Changing a minibinder against CheW

The target is the chemotaxis protein CheW from Trichocoleus, possibly a single domain of it.

Target sequence: MLMLLFAIDDERYALESQQVVEVLPLIGLTKPHQAPAYVSGLLHYRGHMVPVVDLCQRVRRRPCRSYLSTRIIVARFLSAENQTQILGLLAERVTQTFNTSSATLVPAGMVVDTAPYLGKRLMDTQGVIQCLDVEHLLSPVQLPPTQVIDLPVVQ

Starting minibinder: MDKLKKRLRNFFPNHEILEAIEKEENGKKFYEVKQIGRYYELNYEATYEVKVYEDGSVKIIGEEQ

Predicted structure:
């Protein structure tokens, strides 16, 4: 199975290549006034207005840096209502795919309980690869009791 | 060429291959591919240098706008 690799800090992340619609260059986006901080803007993609999640902001509370390898991954997923939806993912070091035939599944860690968008983990000769569960990237995480984040409108 | 296009389509569906050269390192065969990505609605174009391996994996090794 092929997976698309990207990075947040020094940690490797991945999603299944079957979920990838297209990889776009970093482009300027218009950020809606009422979107969560981790939504970098809206992308007009093939007749749809698609929200773009800044994965560095989502996971590390800092925006992605504007490198040549910083790209927008247009991904598809099944919603909780079993509807196919698309989402943009802004990520750093979007430079390669790998074949999971050279990797092994790692037993689930404690991180999954506090971050629902974290899926399974894989191990290869270079270390751990954290898979993302795209359908939960817009869901509210368990927040401190004093804060609630509204989900962005997907248009 | 058709096999190579299929492997690149999963990652770069809108890119055009300009040249491809078969190479071998440490007993592993791969193609070094030069391709152009054109995003007319975004006013963006870049040339990519890419390695494509026999297991279907791809790695971008160069980009020039």

All structures and effects on binding described here come from computer prediction, not from laboratory measurement.

1. Do the binder changes Y39E and D55N loosen the hold on the target? Yes, the predicted hold is weaker than that of the reference, the best design so far, which remains the starting sequence. In the binder's second strand, Y39 lies against target L24 and P25, whereas E39 forms a salt bridge with target R46. The loop residue D55 makes a backbone hydrogen bond to target N99, which N55 only grazes. The salt bridge may be poor compensation for these losses, but neither change is tested alone.

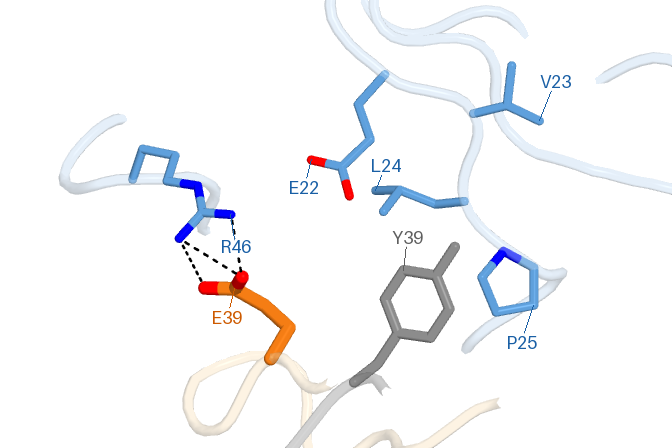
Y39E near target E22, V23, L24, P25 and R46, with the old side chain in gray, the new one in orange and target residues in blue. Each close-up shows one of several predicted models, with close polar atoms joined by dashes; the description keeps to bonds found in a majority of the models.

2. What happens to binding with I60W and E63L, both in the fourth strand? It is predicted to get much weaker, so the reference stays. Like I60, W60 pairs its backbone with target T95, and its large ring also reaches target L4, V23, R71 and Q96. L63 meets target L68 but gives up the salt bridge between E63 and target R71. The binder shifts and loses its hydrogen bond to target N99. Added bulk, lost charge or both could be responsible.

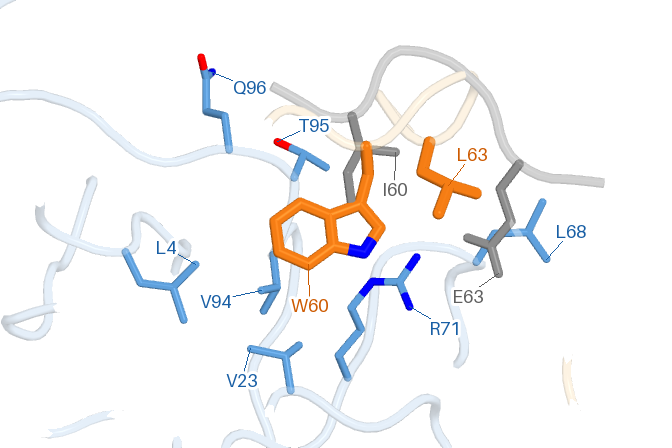
I60W and E63L beside target L4, V23, L68, R71, T95 and Q96.

3. Can we make Y44E without losing binding? Yes, binding is expected to hold roughly steady, though with no gain the change is not kept. Y44, in the third strand, rests on target P25, while E44 finds no lasting partner. Binder E41 meanwhile comes against target Y45 and R46. Either the tyrosine contributes little or these new contacts offset its loss.

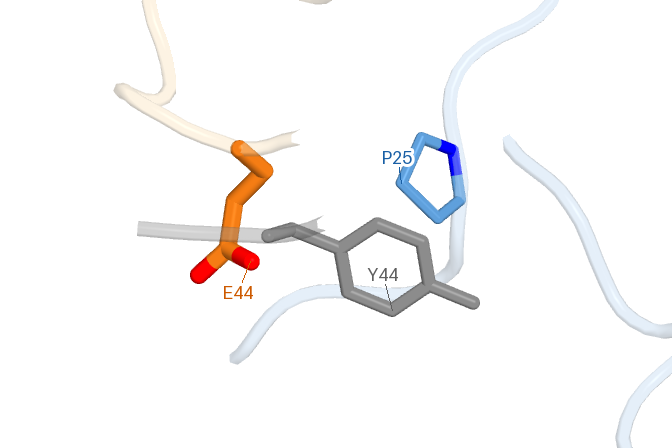
Y44E next to target P25.

4. Do F11R and L42R reduce the binder's grip? Yes, the modelled grip is far weaker, and both are dropped. In the reference, F11 in the first helix sits against target L4, V23, T95 and T97, and the loop residue L42 against target P25 and I27. The double arginine design cannot be placed reliably, so its contacts are unknown. Putting charges on two largely nonpolar patches is a plausible cause.

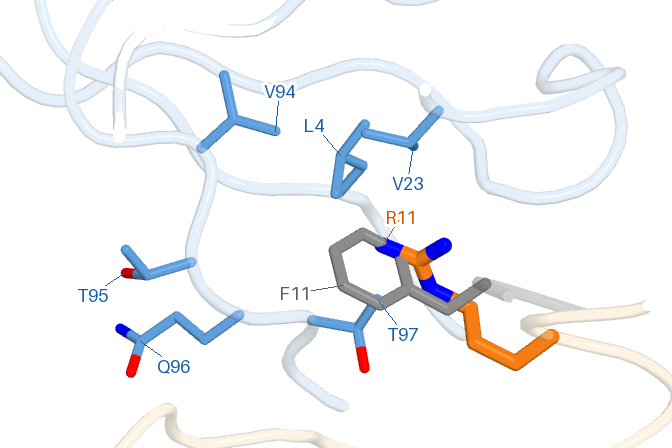
F11R, overlaid on the earlier design's pose, near target L4, V23, T95 and T97.

5. How does binding respond to D55S with K59R? The prediction is that it weakens, and the reference stands. K59, in the fourth strand, leans on target Q96, and R59 keeps that contact while adding a hydrogen bond. S55, however, loses the hydrogen bond to target N99, and binder S57 leaves target F98. Design 1 shares these losses, which suggests that disturbing this loop costs more than the arginine offers.

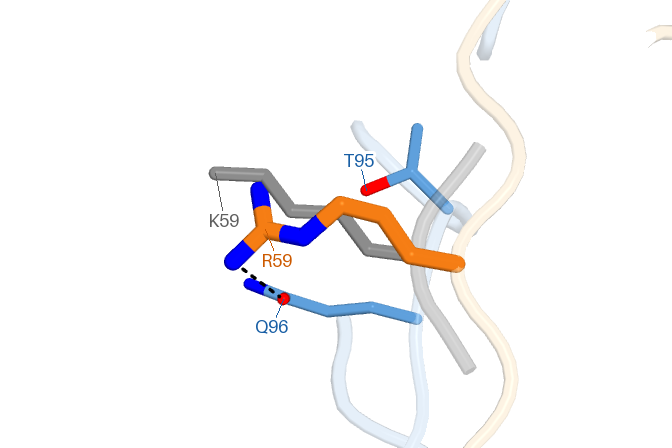
K59R beside target T95 and Q96.

6. Is it safe to make F11L and I60L together? No, predicted binding falls sharply, and neither is kept. Both residues remain hydrophobic, yet the model finds no dependable placement for the binder. F11 and I60 both touch target T95 in the reference, so reshaping them together may spoil a shared fit. Without trustworthy new contacts, that is only a guess.

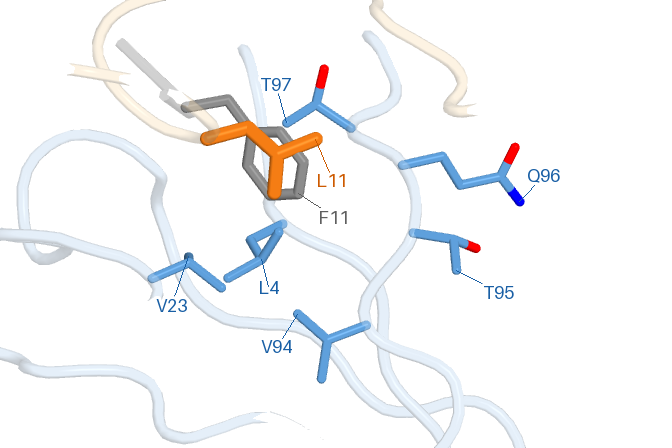
F11L near target L4, V23, T95 and T97.

7. Does Y48A weaken the hold? No, the computed hold is about the same, and the reference is unchanged. Y48, in the third strand, only brushes target R71, and A48 has no persistent contact. A ring so marginal to the interface apparently has little to contribute.

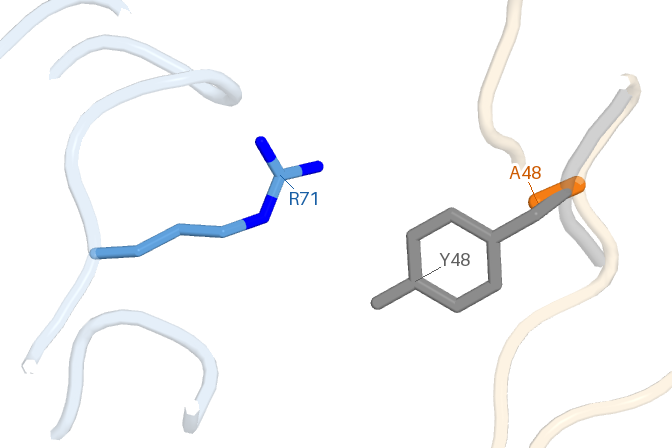
Y48A near target R71.

8. What does F11I do to binding? It improves in the prediction, and this design becomes the reference. I11 keeps the contacts of F11 with target V23 and T97, gives up those with target L4 and T95, and gains a backbone-to-backbone hydrogen bond with target V23. The smaller side chain may let the helix settle against that target strand. The bond cannot be the whole explanation, since it also appears with F11 in designs 1, 2 and 5.

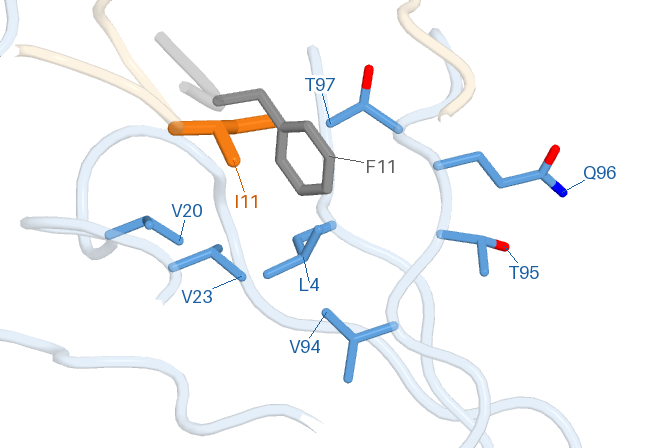
F11I among target L4, V20, V23, T95 and T97.

9. Can we introduce D55M and V58L and keep binding? No, a large drop is predicted, so both are discarded. L58, in the fourth strand, preserves the hydrogen bonds that V58 makes with target T97. M55 lacks the hydrogen bond to target N99, and binder Y39 loses one it has in the reference, to the backbone of target V23. Each replacement of D55 so far accompanies a decline, though always alongside another change.

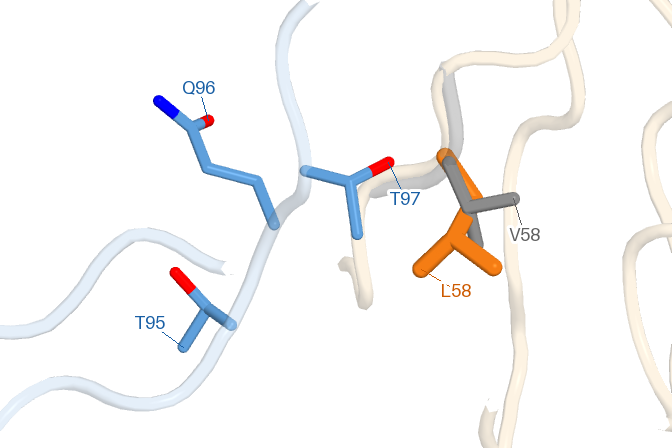
V58L beside target T95, Q96 and T97.

10. Does G56I lessen the hold on the target? Yes, the predicted hold is much reduced, and glycine stays. G56, at the start of the fourth strand, lightly touches target L2 and T97, while the I56 design has no reliable bound position. Glycine fits tight spaces and allows backbone angles that a branched residue resists, so isoleucine may crowd the target or distort the binder's turn.

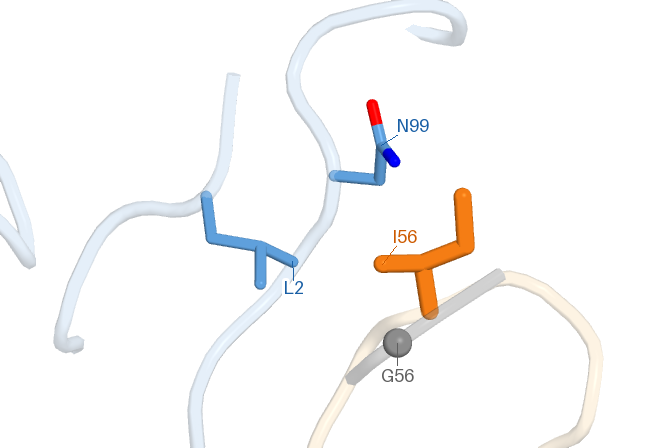
G56I, overlaid on the earlier design's pose, near target L2 and N99.

11. What happens if we go with E41V? Modelled binding gets far weaker, and the change is rejected. In the reference, the loop residue E41 forms a hydrogen bond with the backbone of target R46. Valine's side chain cannot do this and makes no stable contact, and neighbouring binder L42 loses touch with target L24. The glutamate probably helps hold this loop against the target.

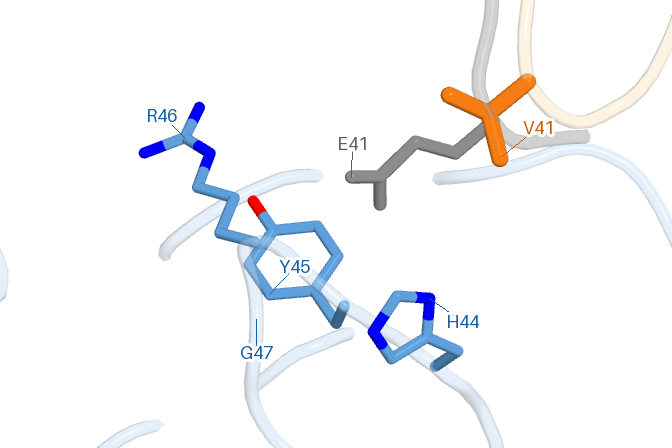
E41V near target H44, Y45, R46 and G47.

12. Can I21V be made at no cost to binding? Yes, binding should stay about level according to the model, and the reference is retained. Position 21 lies in the first strand, where neither isoleucine nor valine keeps contact with the target. Both suit a strand, so little effect is unsurprising.

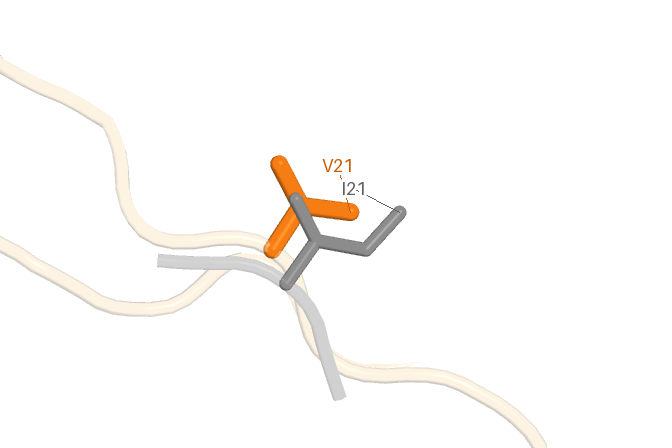
I21V, with no target residue close enough to be drawn.

13. Do N10P and L42Y loosen the grip? No, the predicted grip becomes firmer, and both pass into a new reference. In the first helix, P10 only skims the target around V20 and V21, as N10 does. L42 lies on target L24, P25 and I27. Y42 trades target P25 for L43 and adds a hydrogen bond to the backbone of target H44. Binder F12 also gains contact with target V23, while binder Y39 loses its hydrogen bond there. Tyrosine's ring and hydroxyl seem suited to a nonpolar patch edged by exposed backbone, but proline may contribute by reshaping the helix end.

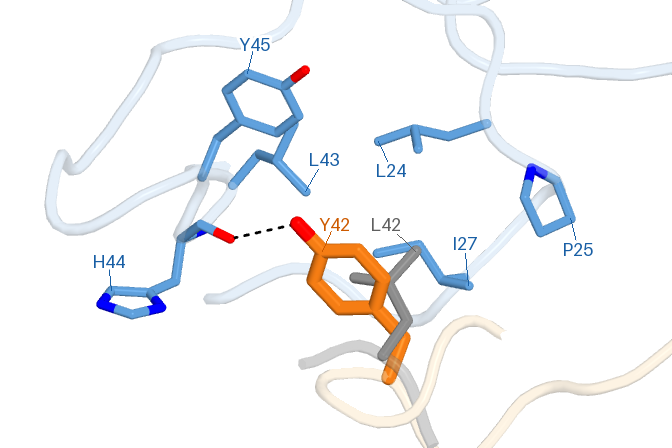
L42Y among target L24, P25, I27, L43, H44 and Y45.

14. How does binding fare with I11F and V58W? It is predicted to improve, making this the reference. The restored F11 keeps the backbone pairing with target V23 and the contacts of I11 with target V23 and T97, and extends to target L2, L4, S17 and V20. W58 retains the hydrogen bonds to target T97 and lays its ring against target L4, T95, Q96 and T97. The two rings appear to cover adjoining parts of one surface. Since isoleucine comes out ahead in design 8, the preference at position 11 may depend on its surroundings, and neither change can take sole credit.

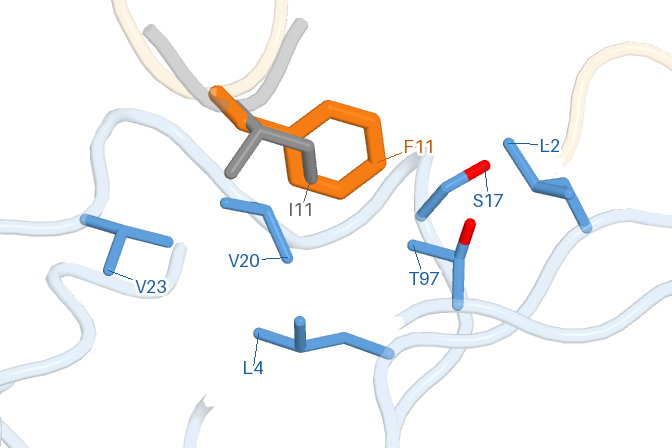
I11F among target L2, L4, S17, V20, V23 and T97.

15. Could we add F11W and S57R without giving up binding? Yes, computed binding is roughly unchanged, so the reference remains. W11 keeps the backbone pairing with target V23 and still meets target L4, S17, V20 and T97, but no longer nestles against target L2 or V23. In the fourth strand, R57 reaches target F98 and N99, where S57 makes only glancing contact with the target. Binder I60 loses its packing against target T95. The gains and losses may simply cancel.

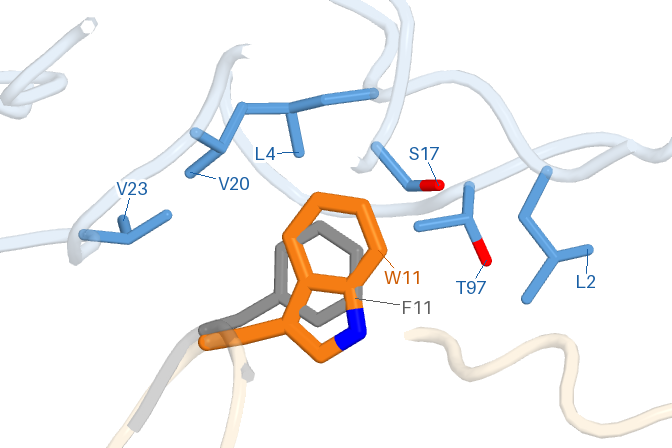
F11W among target L2, L4, S17, V20, V23 and T97.

16. Does N14L reduce the hold? No, the predicted hold is much the same, and the change is left out. The loop residue N14 grazes target E22 and R46, and L14 grazes only target E22. Binder F11 loses contact with target L4, at no evident cost. Leucine probably finds little to bury at this charged rim.

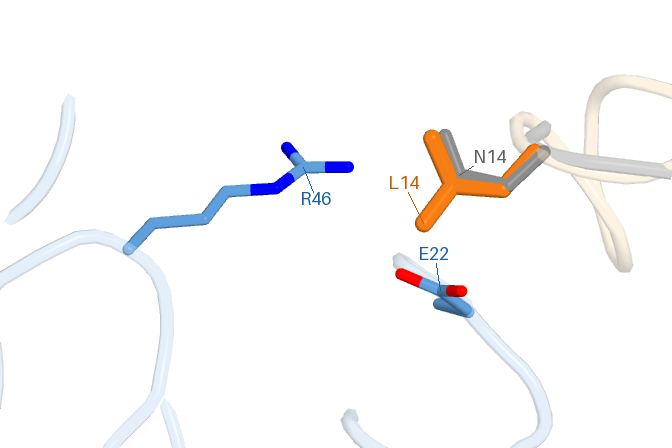
N14L near target E22 and R46.

17. What becomes of binding with F11L and P13N? It gets weaker in the model, and the reference is kept. L11 touches only target V23, losing both the broad contact of F11 and its backbone pairing. In the following loop, P13 rests on target E22, whereas N13 forms a hydrogen bond with the backbone of target V21. Binder F12 also leaves target V23. Leucine may fit this site poorly, consistent with design 6, although losing the rigid proline could matter too.

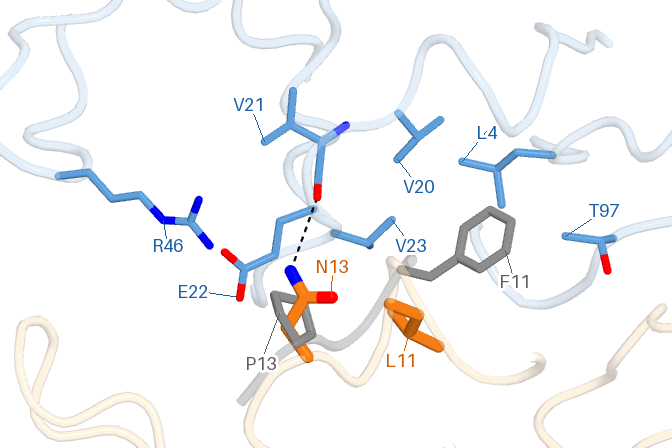
F11L and P13N near target L4, V20, V21, E22, V23, R46 and T97.

The best design overall is design 14, which differs from the start by N10P, L42Y and V58W. It is predicted to bind far better than the starting minibinder, and its interface is modelled with confidence.

Final sequence: MDKLKKRLRPFFPNHEILEAIEKEENGKKFYEVKQIGRYYEYNYEATYEVKVYEDGSWKIIGEEQ

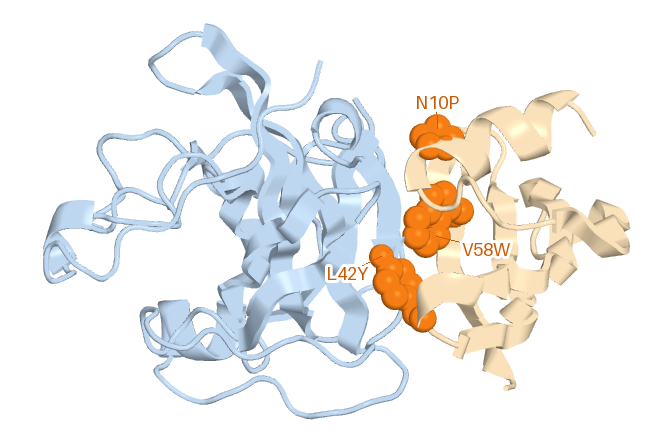
The final complex, with the target in pale blue, the binder in pale orange and side chains that differ from the start as orange spheres.

The predictions favor a binder that pairs its backbone with the target's strands and covers the nearby nonpolar surface. Binder positions 58 and 60 pair with target T97 and T95, and position 11 with target V23. The favored side chains there are phenylalanine at 11, tryptophan at 58 and isoleucine at 60, although isoleucine and tryptophan also serve at 11 in some settings. On the patch formed by target L24, P25, I27 and L43, the best design places tyrosines at 39, 42 and 44, with Y42 also bonding to the backbone of target H44 and Y44 apparently replaceable. Around the edges, binder F12 and P13 meet target V23 and E22, K59 meets target Q96, and E63 forms a salt bridge with target R71.

The predictions also favor keeping binder G56 and E41, and less certainly D55, even though none is a firm contact in the final model. They argue most directly against isoleucine at 56 and valine at 41. From paired changes alone, they also discourage leucine at 11, arginines at 11 and 42, glutamate at 39, and replacing I60 or E63. The changes tried at binder positions 14, 21 and 48 make little predicted difference.